Interviewer: The target is the Rab-GAP TBC domain of mouse Carabin: GIPSALRARCWPLLCGARMCQKNNPGTYQELAAAPGDPQWMETIGRDLHRQFPLHEMFVSPQGHGQQGLLQVLKAYTLYRPEQGYCQAQGPVAAVLLMHLPPEEAFWCLVQICEVYLPGYYGPHMEAVQLDAEVFMALLRRQLPRVYKHLQQVGVGPLLYLPEWFLCLFTRSLPFPTVLRIWDAFLSEG

The starting binder is a nanobody: QLQLVESGGGLVQAGGSMRLSCAASRNVVAYDTGWHRQAPGKQRELVAKIRIRNIDYADSVKGRFTISRDNTKNTVYLQMNSLKVEDTAVYYCAARQESESDYYWGQGTQVTVSS

The two are predicted to dock like this:
Amino acid sequence: GIPSALRARCWPLLCGARMCQKNNPGTYQELAAAPGDPQWMETIGRDLHRQFPLHEMFVSPQGHGQQGLLQVLKAYTLYRPEQGYCQAQGPVAAVLLMHLPPEEAFWCLVQICEVYLPGYYGPHMEAVQLDAEVFMALLRRQLPRVYKHLQQVGVGPLLYLPEWFLCLFTRSLPFPTVLRIWDAFLSEG
Amino acid sequence: QLQLVESGGGLVQAGGSMRLSCAASRNVVAYDTGWHRQAPGKQRELVAKIRIRNIDYADSVKGRFTISRDNTKNTVYLQMNSLKVEDTAVYYCAARQESESDYYWGQGTQVTVSS
């Protein structure tokens, strides 16, 4: 994994966000300064307090962390109006902002949504549903006892796996594990 | 559905100035938004476009025309100075998302430059 102190330098380089930022000077600043669409701003505003509410960066509604999160998510809705806001992008952007300044976090979010996970955050989420089905088929083949256990406890995996994938495990796993997964994910493309 | 409505056209003497406005039904900061014009008997041509902070002008209007955008009013402007008779055309506001090939078009506004 990447040492925590180096993630701010490594993640933007690994995912290609540094190049996007270099090729698009002034873009984030213009998007962050523009007024957002009211429907998305209302939805984002409701979600801000749910993003790691005990984390020192996000504990205050008036703090720089929540304001930065609002601005990054608003900027994305303006950058890709056809995508709008997906609630799962909240925790993804929040983890990025824990390590990165807002502009770099924005470009990493763009790369994650458009290069790494195309089709995840659209209105139908077809790619995430397909990935959940593939995961379950692999689980049945590779770990049949685990597969049968999930079936027996009455928890429908297609009810929760999409959320795990959409949020890149940020709500599903211990935080140090999430960061190690992200190190590998951004490295492999 | 994006809607674009032009205003500000009319008759002006050569050497004069005119400002066109294009009101959009929603925010267009990330659209390629701008102005095309079509003179009688000619093909429609790009005049100026703006996306985020990137601005492009046709060579024939550089230094005379200025495009700008007010994101609080969802409006794109074309300031036209030092107008020439050859600037006479119907001016259309157009916008396109970066990922798409098709434009949304306004109805057009006539600009007539008299000598």

How does it sit?

Designer: All structures and binding effects here are computed predictions, not measurements. Numbering is sequential along each chain, without an antibody scheme. The binder's CDR1 loop rests on target L31, L78, Y79 and P81. CDR2 and nearby framework residues gather around target E30, while E98 in CDR3 forms a salt bridge with target R80.

Interviewer: Binder N54, in CDR2, has no stable target contact. Would N54->D strengthen binding?

Designer: No, predicted binding stays about the same. Aspartate finds no partner either. The start remains the incumbent, the best design so far, on which each trial builds.

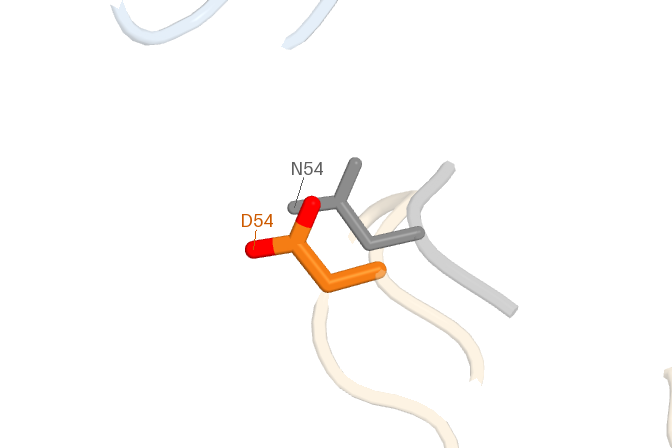
N54->D, with the old side chain gray and the new orange; target residues, otherwise blue, are too distant to appear. Dashes in these pictures mark polar contacts in a single prediction; the text goes by what most predictions agree on, which may be fewer bonds.

Interviewer: R53, in CDR2, touches target G26 and pairs with target E30. How does R53->K compare with the incumbent?

Designer: It matches it closely in predicted affinity. Lysine preserves both contacts, suggesting either positive side chain serves. R53 stays.

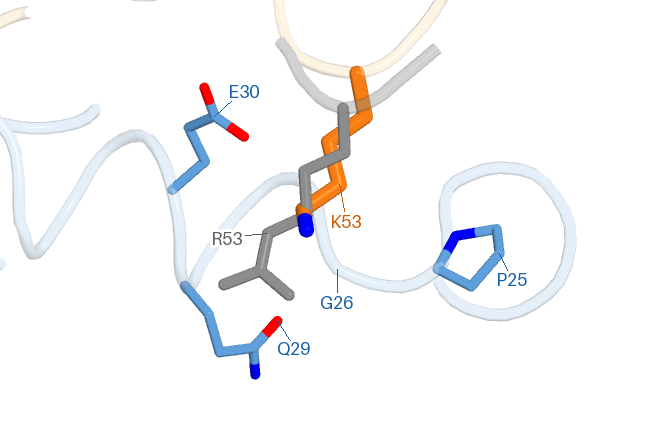
R53->K beside target P25, G26, Q29 and E30.

Interviewer: V29, in CDR1, lies against target L31 and L78. How does V29->I change affinity?

Designer: It is predicted to raise it, and joins the incumbent. Isoleucine keeps both leucines and also reaches target E30, so its extra carbon probably fills this greasy site better.

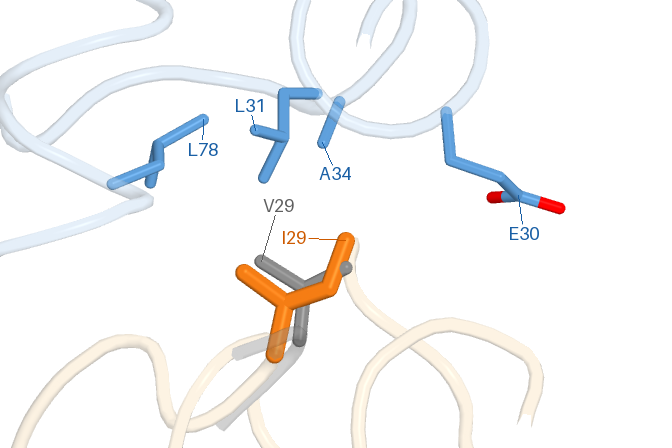
V29->I beside target E30, L31, A34 and L78.

Interviewer: E100, in CDR3, sits near the similarly charged target E82. Does E100->H hurt or help?

Designer: Neither, by prediction, so E100 stays. Histidine makes no lasting contact. Target E82 gains bonds to binder R26 and Y31, without evident benefit.

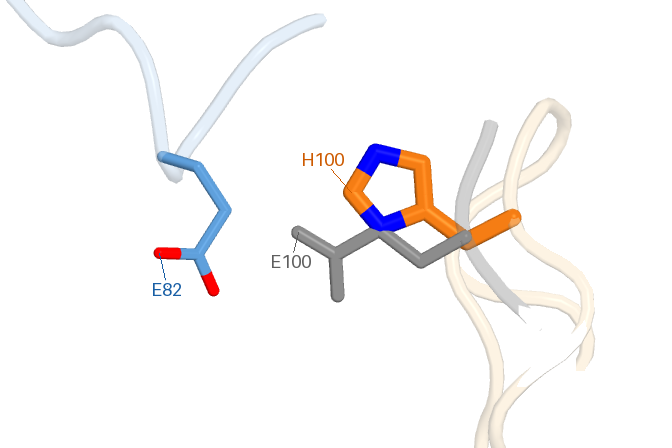
E100->H beside target E82.

Interviewer: Q97, in CDR3, leans on target E82. What is your verdict on Q97->G?

Designer: Slightly unfavourable; modelled binding dips, and the incumbent stands. Glycine only grazes E82, and binder E98's added contacts with target R80 and E82 apparently fail to compensate.

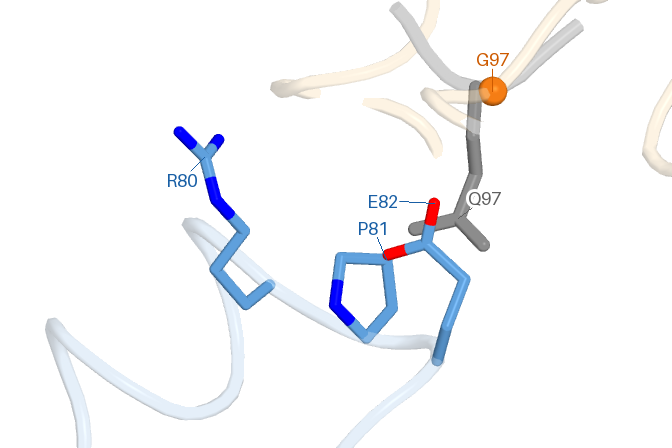
Q97->G beside target R80, P81 and E82.

Interviewer: N27, in CDR1, touches target L78. Would N27->V strengthen binding?

Designer: No, it is expected to stay level. Valine touches the same leucine, and being greasier seems to add nothing. N27 stays.

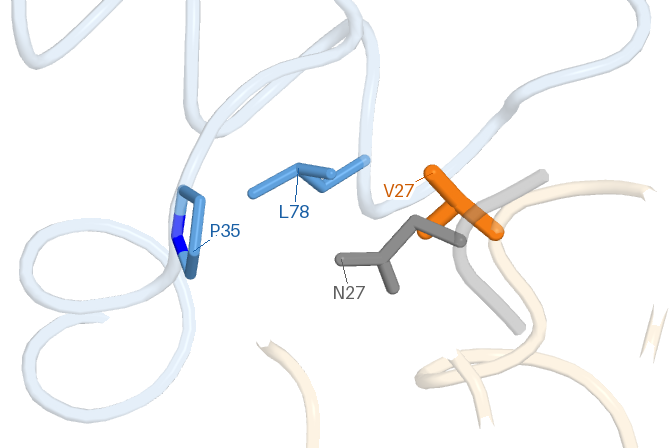
N27->V beside target P35 and L78.

Interviewer: Binder E98 has that salt bridge to target R80. How does E98->Y compare with the incumbent?

Designer: It falls far short in predicted affinity and is dropped. No reliable pose emerges, so the new contacts are unknown. Losing the charge pair or adding a bulky ring could be responsible.

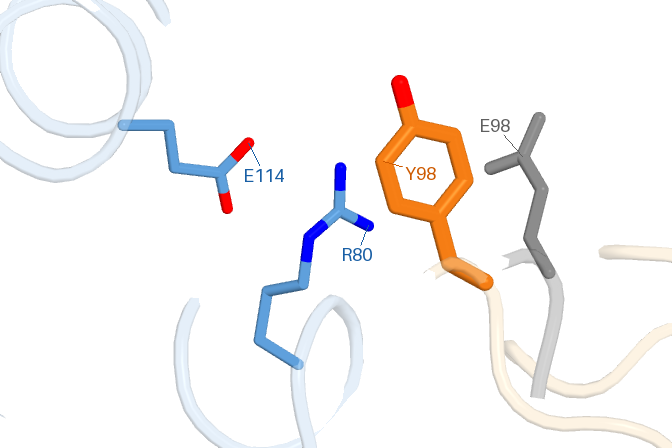
E98->Y with target R80 and E114.

Interviewer: Binder I29 nestles against target E30, L31 and L78. How does I29->R change affinity?

Designer: It lowers computed affinity sharply, so I29 stays. The binder cannot be placed with confidence; a long, charged side chain probably suits those leucines poorly.

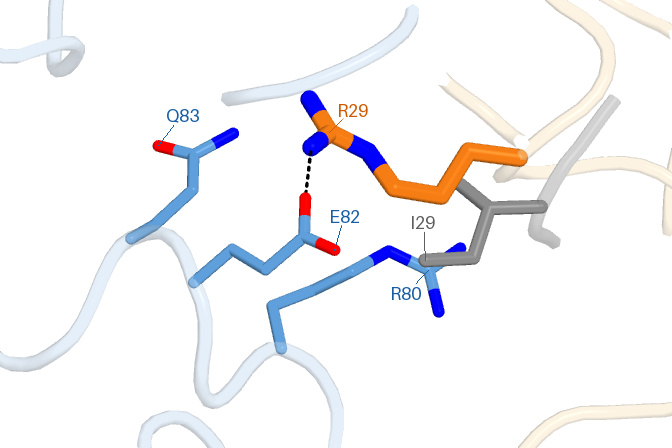
I29->R, with the old binder laid onto the new pose, beside target R80, E82 and Q83.

Interviewer: A30, in CDR1, rests on target Y79. Does A30->G hurt or help?

Designer: It helps predicted binding and is carried forward. Glycine makes a backbone-to-backbone hydrogen bond with target L78, while binder R26 and Y31 engage target E82. Removing the methyl may let the loop settle closer.

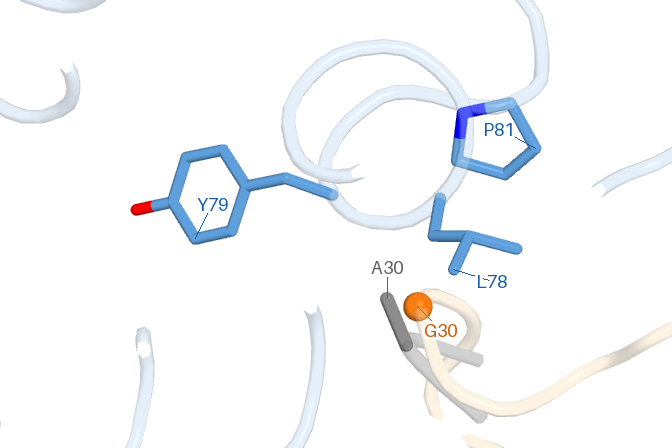
A30->G beside target L78, Y79 and P81.

Interviewer: S101, in CDR3, has no regular partner on the target. Your verdict on S101->T?

Designer: Neutral; modelled binding is flat, and S101 stays. Threonine finds no partner either. Salt bridges from binder R26 and R69 disappear, so the contacts do not explain the tie.

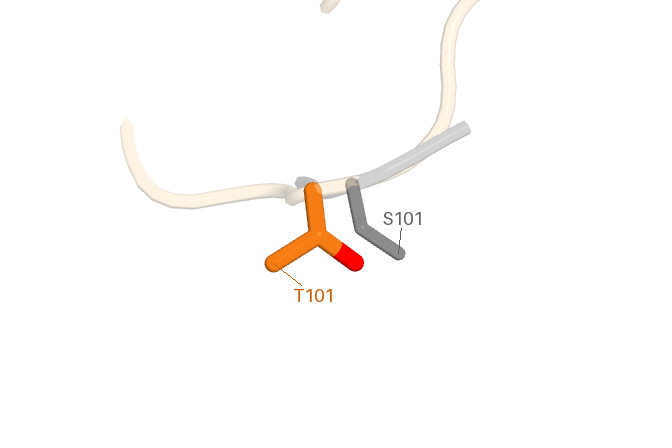
S101->T, with no target residue near enough to draw.

Interviewer: Binder Q97 now touches target R80 and E82, hydrogen-bonding to the latter's backbone. Would Q97->G strengthen this incumbent's binding?

Designer: Yes, slightly, in the prediction, and it is kept. Glycine has no stable contact, and binder G30 loses its backbone bond, but binder E98 and D102 settle against target R80 and E82 respectively. Only A30->G separates this from the earlier trial, so the value of flexibility in CDR3 may depend on how CDR1 sits.

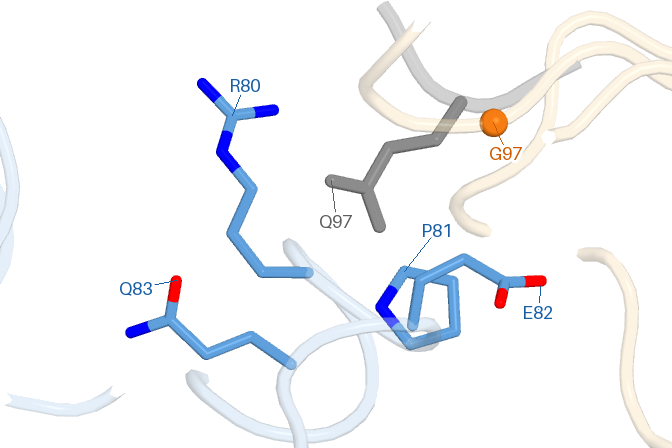
Q97->G beside target R80, P81, E82 and Q83.

Interviewer: Binder E98 now lies against target R80 and E82, bonding to E82's backbone. How does E98->R compare?

Designer: It falls short of the incumbent's predicted affinity, so E98 stays. Arginine gains a salt bridge to target E114 but brings positive charge beside R80. That repulsion, along with lost CDR1 contacts, probably outweighs the gain.

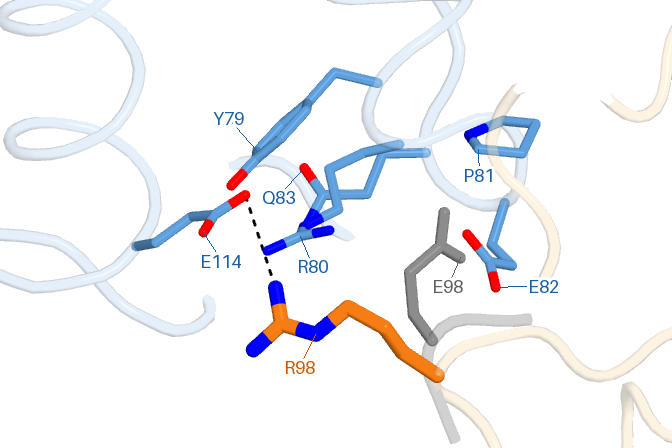
E98->R beside target R80, E82 and E114.

Interviewer: Y104, in CDR3, touches and hydrogen-bonds to target E82. How does Y104->I change affinity?

Designer: It is expected to lower it, and Y104 stays. Isoleucine loses hold of E82, probably because it lacks tyrosine's reach and hydroxyl. Binder R26 and Y31 also lose their bonds to E82, although backbone bonds appear elsewhere.

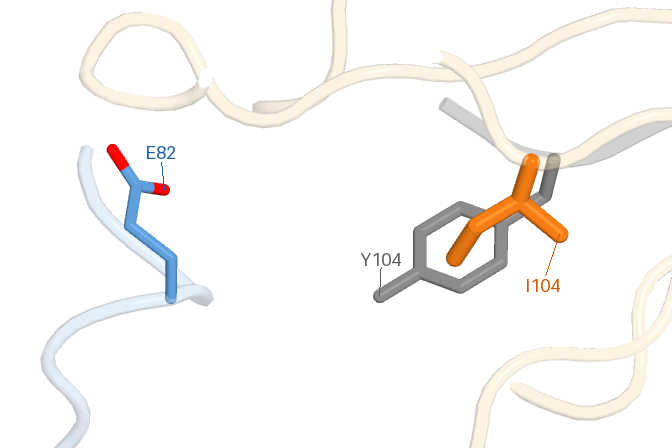
Y104->I beside target E82.

Interviewer: Binder G30 only brushes target L78, Y79 and P81. Does G30->R hurt or help?

Designer: It hurts predicted binding badly, so G30 stays. There is no trustworthy pose to inspect, but since glycine also beats alanine, room here is probably scarce.

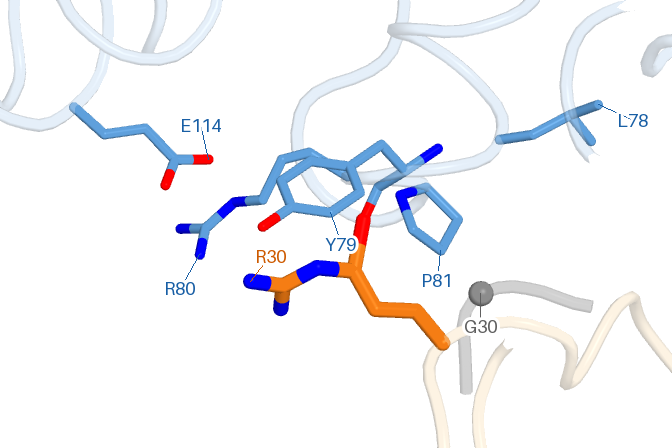
G30->R with target L78, Y79, R80, P81 and E114.

Interviewer: R26, in CDR1, forms a salt bridge with target E82. Your verdict on R26->H?

Designer: Neutral; computed binding hardly moves, and R26 stays. Histidine gives up the bridge and merely skims target D37, suggesting that this charge pair is dispensable.

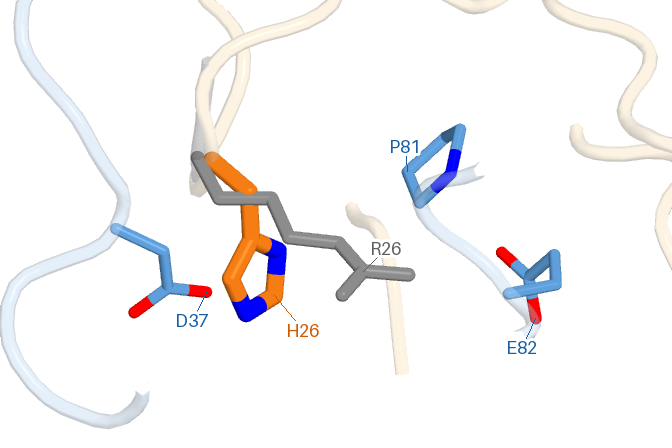
R26->H beside target D37, P81 and E82.

Interviewer: I52, in CDR2, fits against target T27, E30, L31 and Y79. Would I52->L strengthen binding?

Designer: No, predicted binding probably weakens, so I52 stays. Leucine keeps all those partners except E30, and binder R53 loses its salt bridge to that residue. Despite new contacts elsewhere, the different branching may unsettle CDR2.

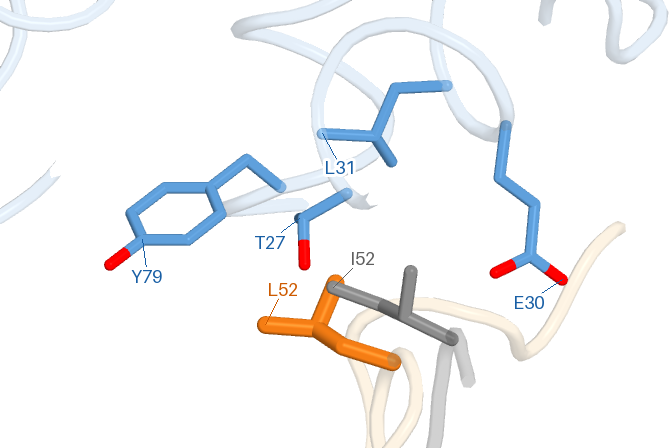
I52->L beside target T27, E30, L31 and Y79.

Interviewer: Which design is best overall?

Designer: The one carrying V29->I + A30->G + Q97->G. It is predicted to bind far better than the start, with moderate confidence in its interface. Its sequence is: QLQLVESGGGLVQAGGSMRLSCAASRNVIGYDTGWHRQAPGKQRELVAKIRIRNIDYADSVKGRFTISRDNTKNTVYLQMNSLKVEDTAVYYCAARGESESDYYWGQGTQVTVSS

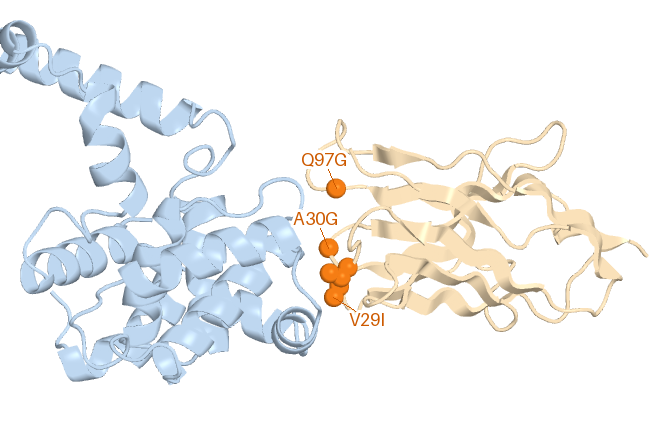
The final complex, with the target pale blue, the binder pale orange and the side chains that differ from the start as orange spheres.

Interviewer: What does this target want from a binder?

Designer: The predictions favour hydrophobic side chains against its helical L31, L78 and Y79: isoleucine at binder position 29 and probably at 52. They favour glycine at binder 30 and, once that is present, slightly favour glycine at 97.

Around that patch, they favour polar partners. Target E30 pairs with either arginine or lysine at binder 53, while the target loop from R80 to E82 suits binder E98 and Y104. Binder Y31, R51 and R69 also make contacts, but no trial tests them. The replacements at binder 26, 27, 54, 100 and 101 make little predicted difference.

The predictions argue against arginine at binder 29, 30 or 98, tyrosine at 98, isoleucine at 104 and, less certainly, leucine at 52.